Side-chain choices in a nanobody against methyltransferase G

The target is ribosomal RNA small subunit methyltransferase G from Thermaceae. The site is a mostly helical surface, mixing hydrophobic and charged side chains, with a loop and a strand alongside.

Target sequence: MKDPRLEAYVELLRRYGQTLDLASPRVLENPWPHLEAALAYAEPIPHGEAVLDVGSGGGLPGIPLAIARPDLEITLAEVRKRRAAFLELAVHHLGLTNVRVYNGDVRKWSGRVAYVTAQAVASFADVYRIVRHAARYPMVLISRKGADWEGEVAALGAEAFHVKPLGGGAYLVALRIERERV

Starting nanobody: EVQLVESGGGVVQPGGSLRLSCAASGFTFSDYNMYWYRQAAGIERELIASISTSGVTFYVDSVKGRFTISRDNSENTMYLQMNSLRAEDTGLYYCTAAKPGTIVRRPSDYLYWGQGTLVTVSS

Structure prediction before any mutation:
């Protein structure tokens, strides 16, 4: 049986997803495989960490992660005003007290984190550029990637310490950046 | 001085309707997410509906389809239209506010709590 809060989150996505452009039509039609993939983000994250979810959109992976890991302190970053409003109300509706929403440009965010999740962002290098001002080192970036993930990791001079196949040619990849890079 | 004042409660028969108002003062109303809570005797307050600064609305399952939350920023007032009322809707109704980005872990994290307006649904 699935966690009731995950079921409630799926209902919110279905009700508001198209109107607020929270996820692709494919995700909205069948969200469960995508929620399961989002839960895989929890595996490389130690207990009690602070996590920044960049470009959170409708809350993937951030909201399923928050449900699965109440020990984490999660910030959902979303620049689009109506999407951020959805996240605010969804967090309250679901009773998630370990989640904060940041409506704004991540480059202007004043927090500090070692762990960053990003699902709908182009490359690890792009994610790092966006978040480096807020980094605590060693910094860990976690993202869903295709077959070319090794090239992205190599471009940062980093090492992937966690790689999990998700099916369909996709991988969950966590890499570690030991110190600030230019 | 921050204030939230609920009104519009009363006694109504099952199946009836009521419209609640939450009048706000002392803060920039349009910058705040607004929430309706209700409290039945012997039970903690429960969130029943919310409305964001941008008009996105959420409802708990027990009121979905029967209650409609709305806001009028020009009048600094939030509303709750309650239709098809049931005995289980009886209780004290409170409004409250929180700025976007606020973590709410306990009732004191909200900006302010009104005194509530009583709704009694009796046959």
């Amino acid at each position: 049986m699935k966690d009731p809060r995950l079921e409630a989150y799926v209902e919110l996505l279905r009700r508001y997803g198209q109107t607020l452009d929270l996820a692709s039509p494919r995700v909205l039609e069948n969200p469960w495989p995508h929620l399961e993939a989002a839960l895989a983000y929890a595996e490389p994250i130690p207990h009690g960490e602070a996590v920044l979810d960049v470009g959170s959109g409708g809350g993937l992976p951030g909201i399923p992660l928050a449900i699965a890991r109440p020990d984490l302190e999660i910030t959902l970053a979303e620049v689009r005003k109506r999407r951020a409003a959805f996240l605010e109300l969804a967090v309250h509706h679901l009773g998630l007290t370990n989640v904060r929403v940041y409506n704004g440009d991540v480059r202007k965010w004043s927090g500090r984190v070692a762990y960053v999740t990003a699902q709908a962002v182009a490359s690890f290098a792009d994610v790092y550029r966006i978040v480096r001002h807020a980094a605590r080192y060693p910094m860990v970036l976690i993202s869903r990637k295709g077959a070319d993930w090794e090239g992205e990791v190599a471009a940062l001079g980093a090492e992937a310490f966690h790689v999990k196949p998700l099916g369909g040619g996709a991988y969950l990849v966590a890499l570690r950046i030991e110190r600030e890079r230019v | 001085e921050v204030q939230l004042v609920e009104s519009g409660g009363g006694v109504v028969q099952p199946g009836g309707s009521l419209r609640l108002s939450c009048a706000a003062s002392g803060f920039t109303f349009s910058d705040y997410n607004m929430y309706w809570y209700r409290q039945a005797a012997g039970i903690e307050r429960e969130l029943i509906a919310s409305i964001s600064t941008s008009g996105v609305t959420f409802y708990v399952d027990s009121v979905k389809g029967r209650f409609t939350i709305s806001r009028d920023n020009s009048e600094n007032t939030m509303y709750l239209q309650m239709n098809s009322l049931r005995a289980e809707d009886t209780g004290l109704y409170y409004c409250t506010a929180a700025k976007p980005g606020t973590i709410v872990r306990r009732p004191s994290d909200y900006l302010y709590w009104g005194q509530g307006t009583l709704v009694t649904v009796s046959s």

Numbering is sequential along each chain, not an antibody scheme. All structures and binding changes come from a model's prediction of each variant's interface, not from measurement. Mutations are always in the nanobody, and each mutant is built from and compared with the current lead, initially the starting design.

The first mutant has tyrosine in place of Ser50, a CDR2 residue that grazes target Leu89. Here tyrosine sharply lowers predicted binding. No reliable bound arrangement emerges, but a ring may be too bulky for this spot.

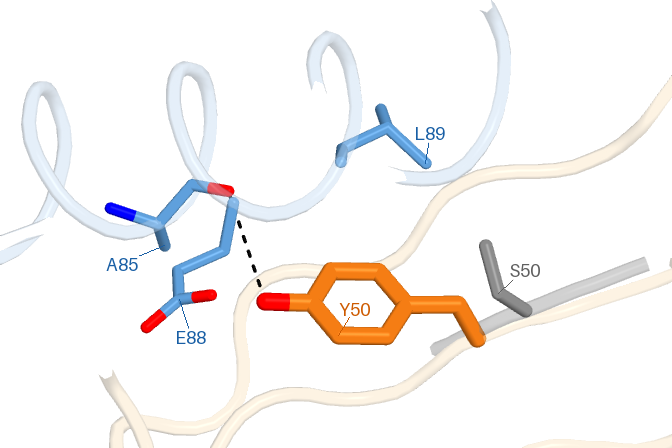
Tyrosine in place of Ser50 near target Ala85, Glu88 and Leu89, with the old side chain gray, the new orange and the target blue. Here and below, any dashes link polar atoms that lie close in one sampled model; the description keeps to bonds found in a majority of the models.

Next come phenylalanine in place of Tyr35 in CDR1 and, in CDR3, alanine in place of Gly101 and glutamate in place of Tyr110. Both tyrosines rest against target His92, and the glycine backbone hydrogen-bonds to target Glu88. The predicted association is weaker than in the current lead. The new contacts are uncertain, and no single mutation can be blamed.

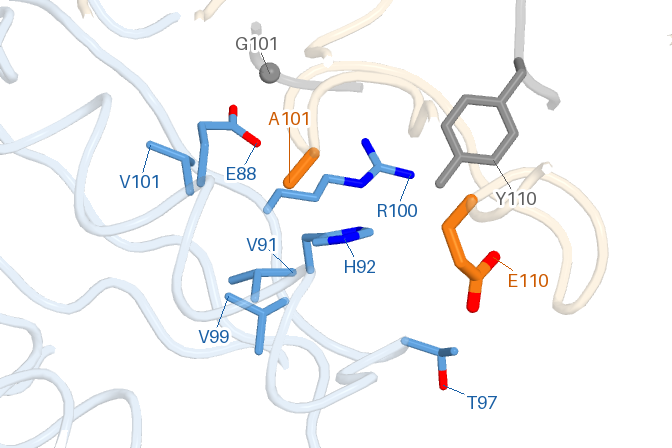
Alanine in place of Gly101 and glutamate in place of Tyr110, with target Glu88 and His92.

Now take arginine, lysine and tyrosine in place of Pro100, Gly101 and Thr102. The first two meet target Glu88; the threonine has no lasting partner. This mutant is predicted to bind far less strongly. Its placement is unresolved; larger residues may distort CDR3, despite offering positive charge to a glutamate.

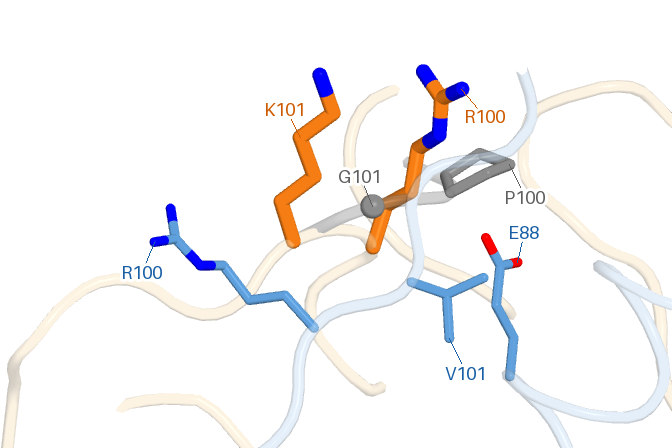
Arginine and lysine in place of Pro100 and Gly101, with target Glu88 and Arg100.

Another mutant has asparagine in place of Tyr35, phenylalanine in place of Val56 and glutamate in place of Pro100. The valine, in CDR2, lies against target Leu20, Ala85 and Leu89. Predicted recognition is far poorer, with no dependable geometry. Repulsion between the new glutamate and target Glu88 is one possible contributor.

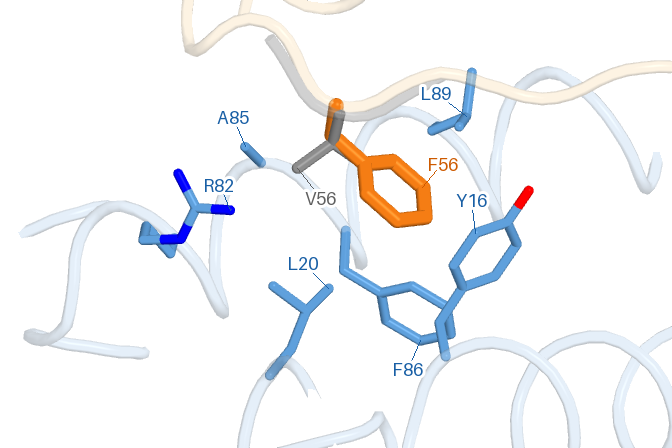
Phenylalanine in place of Val56, with target Leu20, Ala85 and Leu89.

Within CDR2, consider isoleucine, alanine and glycine in place of Val56, Thr57 and Tyr59. The threonine backbone hydrogen-bonds to target Tyr16, and Tyr59 brushes target Arg15 and His93. Here the mutations raise predicted binding, and this becomes the current lead. Ile56 meets target Leu20, Arg82 and Ala85, while Gly59 skims target Arg15 and Tyr16. Ala57 keeps the backbone bond, which needs no threonine side chain.

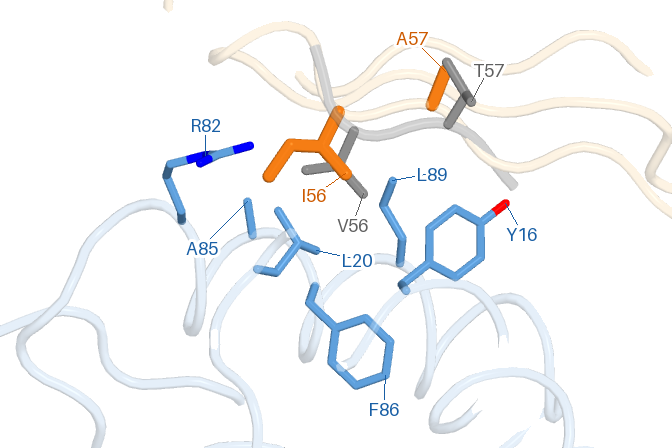
Isoleucine and alanine in place of Val56 and Thr57, with target Tyr16, Leu20 and Arg82.

The next mutant carries leucine in place of Tyr35, asparagine in place of Pro100 and serine in place of Tyr110. Both tyrosines contact target His92, Tyr110 now also by a hydrogen bond. The modelled association is much weaker. No clear complex results; removing both rings may leave the histidine poorly covered.

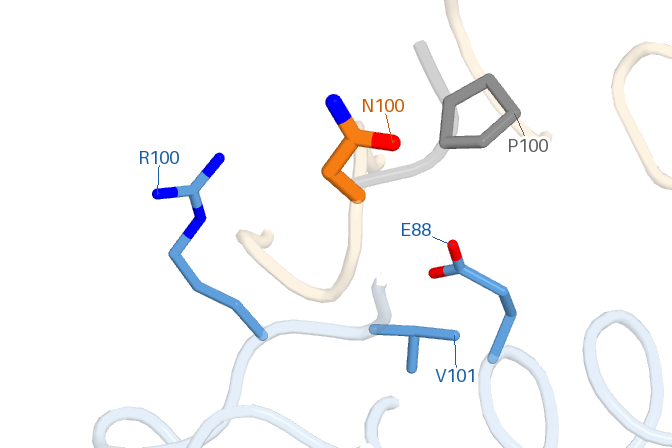
Asparagine in place of Pro100, with target Glu88, Arg100 and Val101.

Valine in place of Ile56 shortens the side chain touching target Leu20, Arg82 and Ala85. This mutant is expected to bind about as strongly as the current lead, which keeps isoleucine. Valine trades target Arg82 for Leu89. Either branched residue seems to suit, so the earlier gain probably involves position 57 or 59.

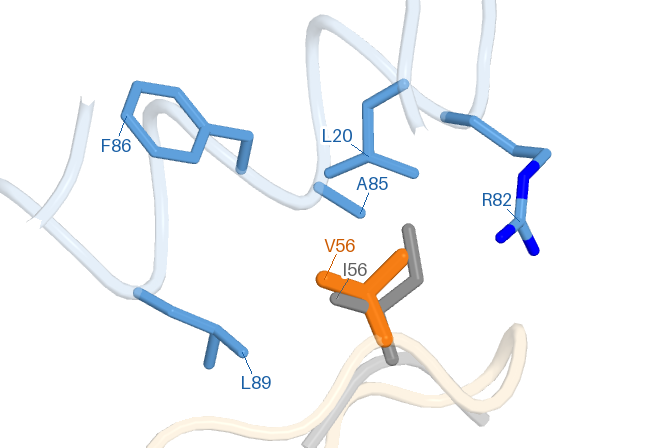
Valine in place of Ile56, with target Leu20, Arg82, Ala85 and Leu89.

Now consider alanine in place of Gly59, asparagine in place of Pro100 and alanine in place of Val104. The first two touch the target lightly, while the valine presses on target His92. Computed recognition is much poorer. Lost packing on the histidine may matter, though the new contacts cannot be trusted.

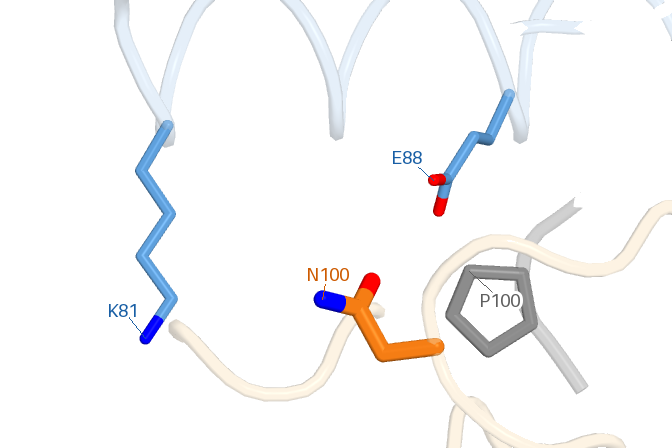
Asparagine in place of Pro100, with target Lys81 and Glu88.

Lysine, serine and asparagine go in place of Asn33, Tyr35 and Arg105. These respectively graze target Glu88, lean on target His92 and hydrogen-bond to the backbone of target Thr97. Here the mutations greatly lower predicted binding. With CDR1 and CDR3 both altered and no settled structure, the cause stays open.

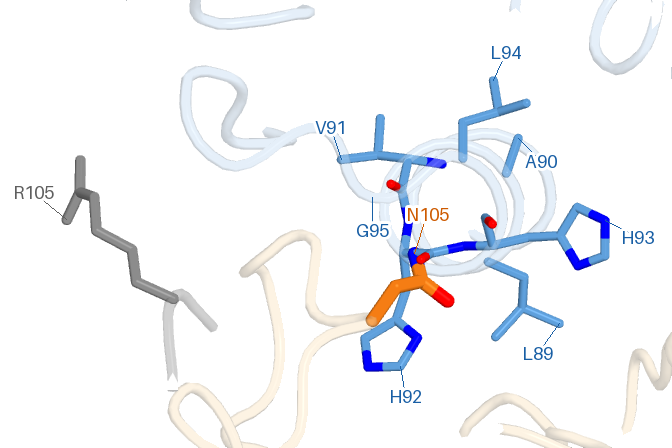
Asparagine in place of Arg105, overlaid on the earlier design's pose, with target His92, His93 and Leu94.

Next are histidine in place of Tyr35, phenylalanine in place of Ile56 and serine in place of Arg105, whose target partners include His92, Leu20 and Thr97 respectively. The predicted association is far weaker. His35 hydrogen-bonds to target His92 and Phe56 reaches target Tyr16, Leu20 and Phe86, but Ser105 hardly reaches target Thr97. Binder Asp61 also loses a salt bridge to target Arg15. The new contacts apparently fail to repay the losses.

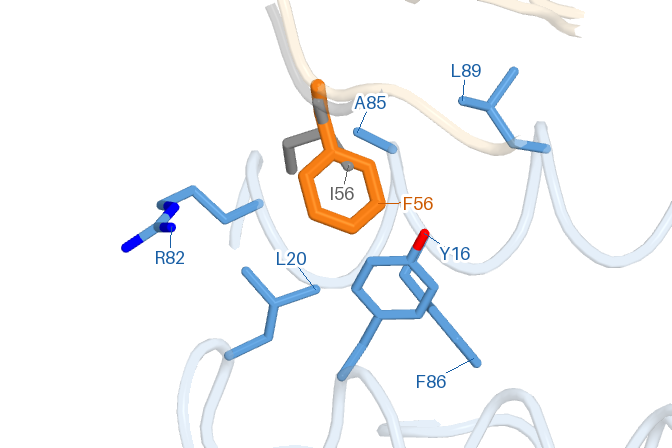
Phenylalanine in place of Ile56, with target Tyr16, Leu20 and Phe86.

Threonine in place of Tyr110 changes a residue that both touches and hydrogen-bonds to target His92. This mutant is predicted to bind more strongly and becomes the current lead. Thr110 has no stable contact and Ile56 leaves target Ala85, but binder Tyr37 gains a hydrogen bond to target His92. The smaller residue may let the histidine change partners.

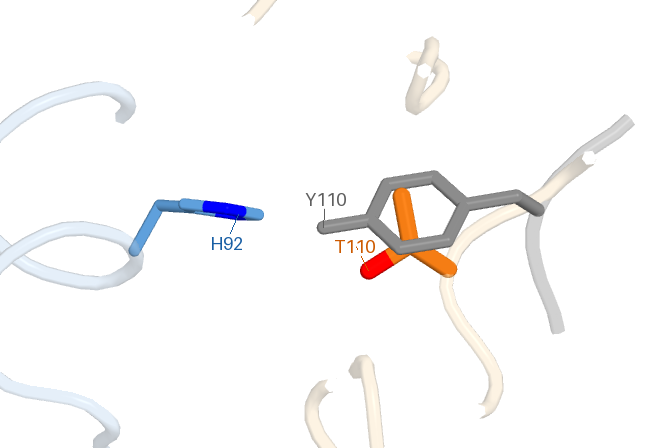
Threonine in place of Tyr110, with target His92.

Tyrosine in place of Gly59 alters a residue whose backbone now hydrogen-bonds to target Arg15. Predicted recognition is poorer than in the current lead. That bond survives and binder Phe58 gains contact with target His93, so the contacts do not explain the decline.

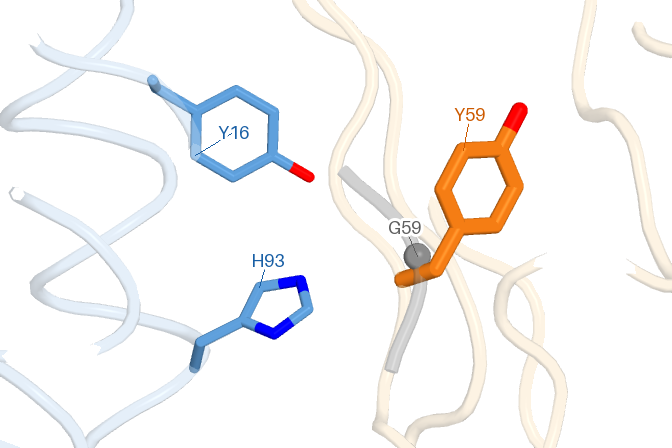
Tyrosine in place of Gly59, with target Tyr16 and His93.

Tyrosine in place of Gly59 now comes with valine in place of Ile56, which touches target Leu20 and Arg82, and threonine in place of Ala57, which brushes target Tyr16. Here the mutations keep predicted binding roughly steady, and the current lead stays. Val56 covers target Leu20, Ala85 and Leu89, and the Tyr59 backbone bonds to target Arg15 and Tyr16. The cost of Tyr59 thus seems to depend on its neighbours.

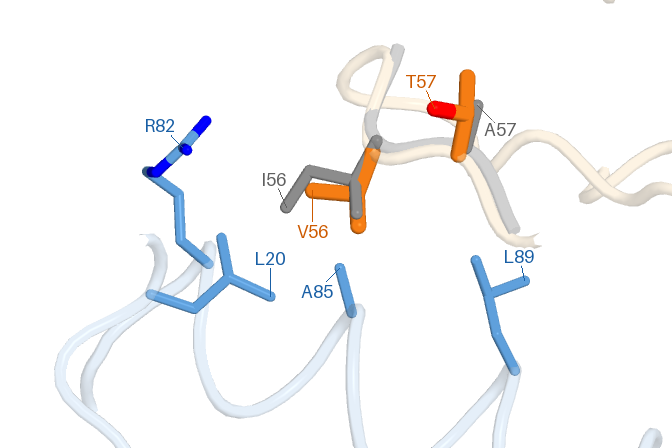
Valine and threonine in place of Ile56 and Ala57, with target Leu20, Ala85 and Leu89.

Take arginine in place of Asn33, phenylalanine in place of Ile56 and tyrosine in place of Ile103. Asn33 now rests on target Leu89, and Ile103 on target Thr97, Val99 and Arg100. The computed association is far weaker, with no trustworthy placement. All three residues grow, so crowding is plausible.

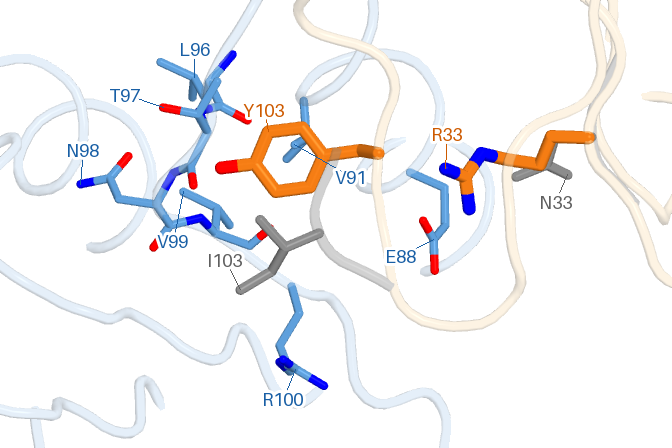
Tyrosine and arginine in place of Ile103 and Asn33, overlaid on the earlier design's pose, with target Glu88, Thr97 and Val99.

Proline in place of Asn33 changes that neighbour of target Leu89 alone. The mutant is predicted to bind much less strongly. Its contacts are unresolved, but proline restricts the backbone and lacks an amide hydrogen, so it may misshape CDR1.

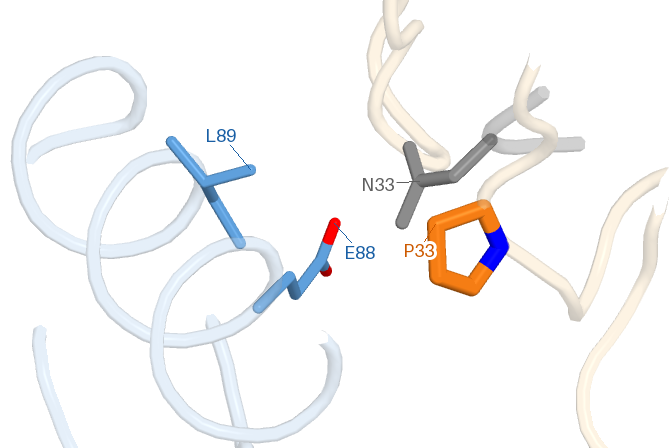
Proline in place of Asn33, with target Glu88 and Leu89.

Another mutant has arginine, serine and histidine in place of Ile56, Gly101 and Thr110. The isoleucine meets target Leu20 and Arg82, the glycine bonds to target Glu88, and the threonine has no steady partner. Modelled recognition is far poorer. No firm arrangement emerges, though target Arg82 could repel the new arginine.

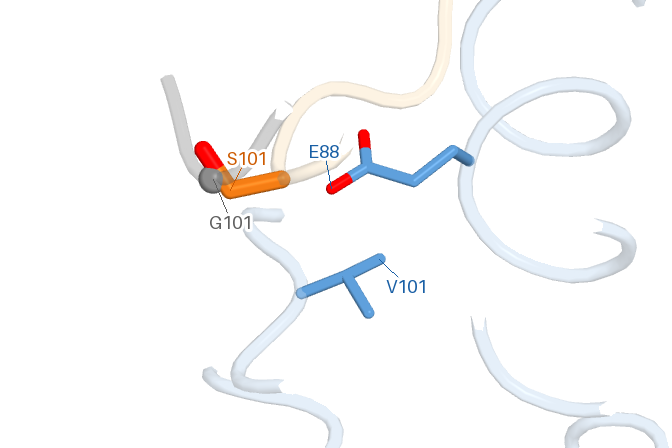
Serine in place of Gly101, overlaid on the earlier design's pose, with target Glu88 and Val101.

Consider isoleucine in place of Phe58, glycine in place of Arg106 and tyrosine in place of Thr110. Only the phenylalanine has steady contacts, with target Leu12, Tyr16, Phe86, Leu89 and Ala90. Here the mutations raise predicted binding, and all are kept. Ile58 fits against target Tyr16, Phe86, Leu89 and His93, Gly106 stays unengaged, and Tyr110 again bonds to target His92. Binder Tyr37 and Leu47 release that histidine, and Pro100 stops packing against target Glu88. Since threonine earlier outperformed tyrosine at 110, the gain may come from the other mutations or the combination.

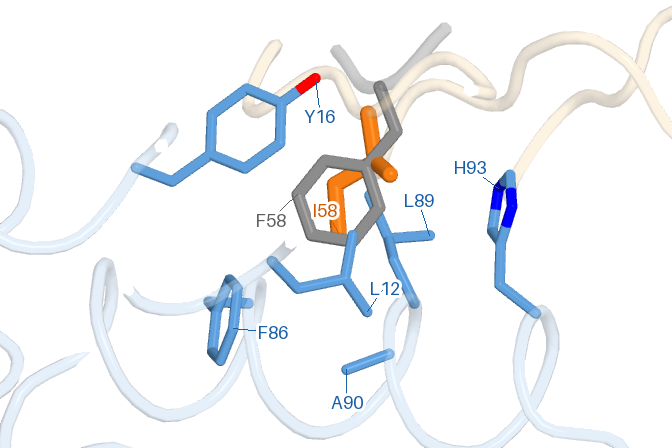
Isoleucine in place of Phe58, with target Tyr16, Phe86, Leu89 and His93.

This last mutant is the best overall, with a confidently modelled interface and far better predicted binding than the start. It differs from the start by Ile56, Ala57, Ile58, Gly59 and Gly106.

Final sequence: EVQLVESGGGVVQPGGSLRLSCAASGFTFSDYNMYWYRQAAGIERELIASISTSGIAIGVDSVKGRFTISRDNSENTMYLQMNSLRAEDTGLYYCTAAKPGTIVRGPSDYLYWGQGTLVTVSS

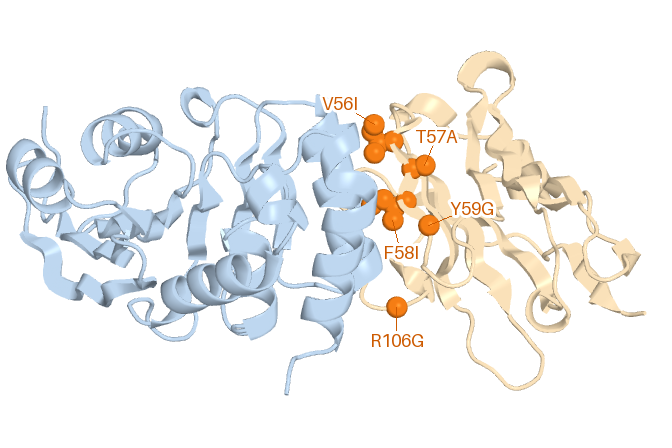
The final complex, with the target pale blue, the nanobody pale orange and side chains that differ from the start as orange spheres.

The predictions favor branched hydrophobic side chains in CDR2: isoleucine or valine at 56 against target Leu20, and, in the best combination, isoleucine at 58 against target Tyr16, Phe86 and Leu89. They favor small residues nearby, with Ser50 bonding to target His93 and the Gly59 backbone to target Arg15 and Tyr16. Target His92 is enclosed by binder Tyr35, Val104 and Tyr110, although threonine can also serve at 110. In CDR3, the favored design keeps the Gly101 backbone on target Glu88, and hydrophobic Ile103 and long, polar Arg105 on target Thr97.

The predictions most clearly disfavor tyrosine at 50 and proline at 33. Phenylalanine or arginine at 56, and replacements of binder Tyr35, Pro100, Gly101 or Arg105, also look unfavorable, though that evidence comes only from combined mutations.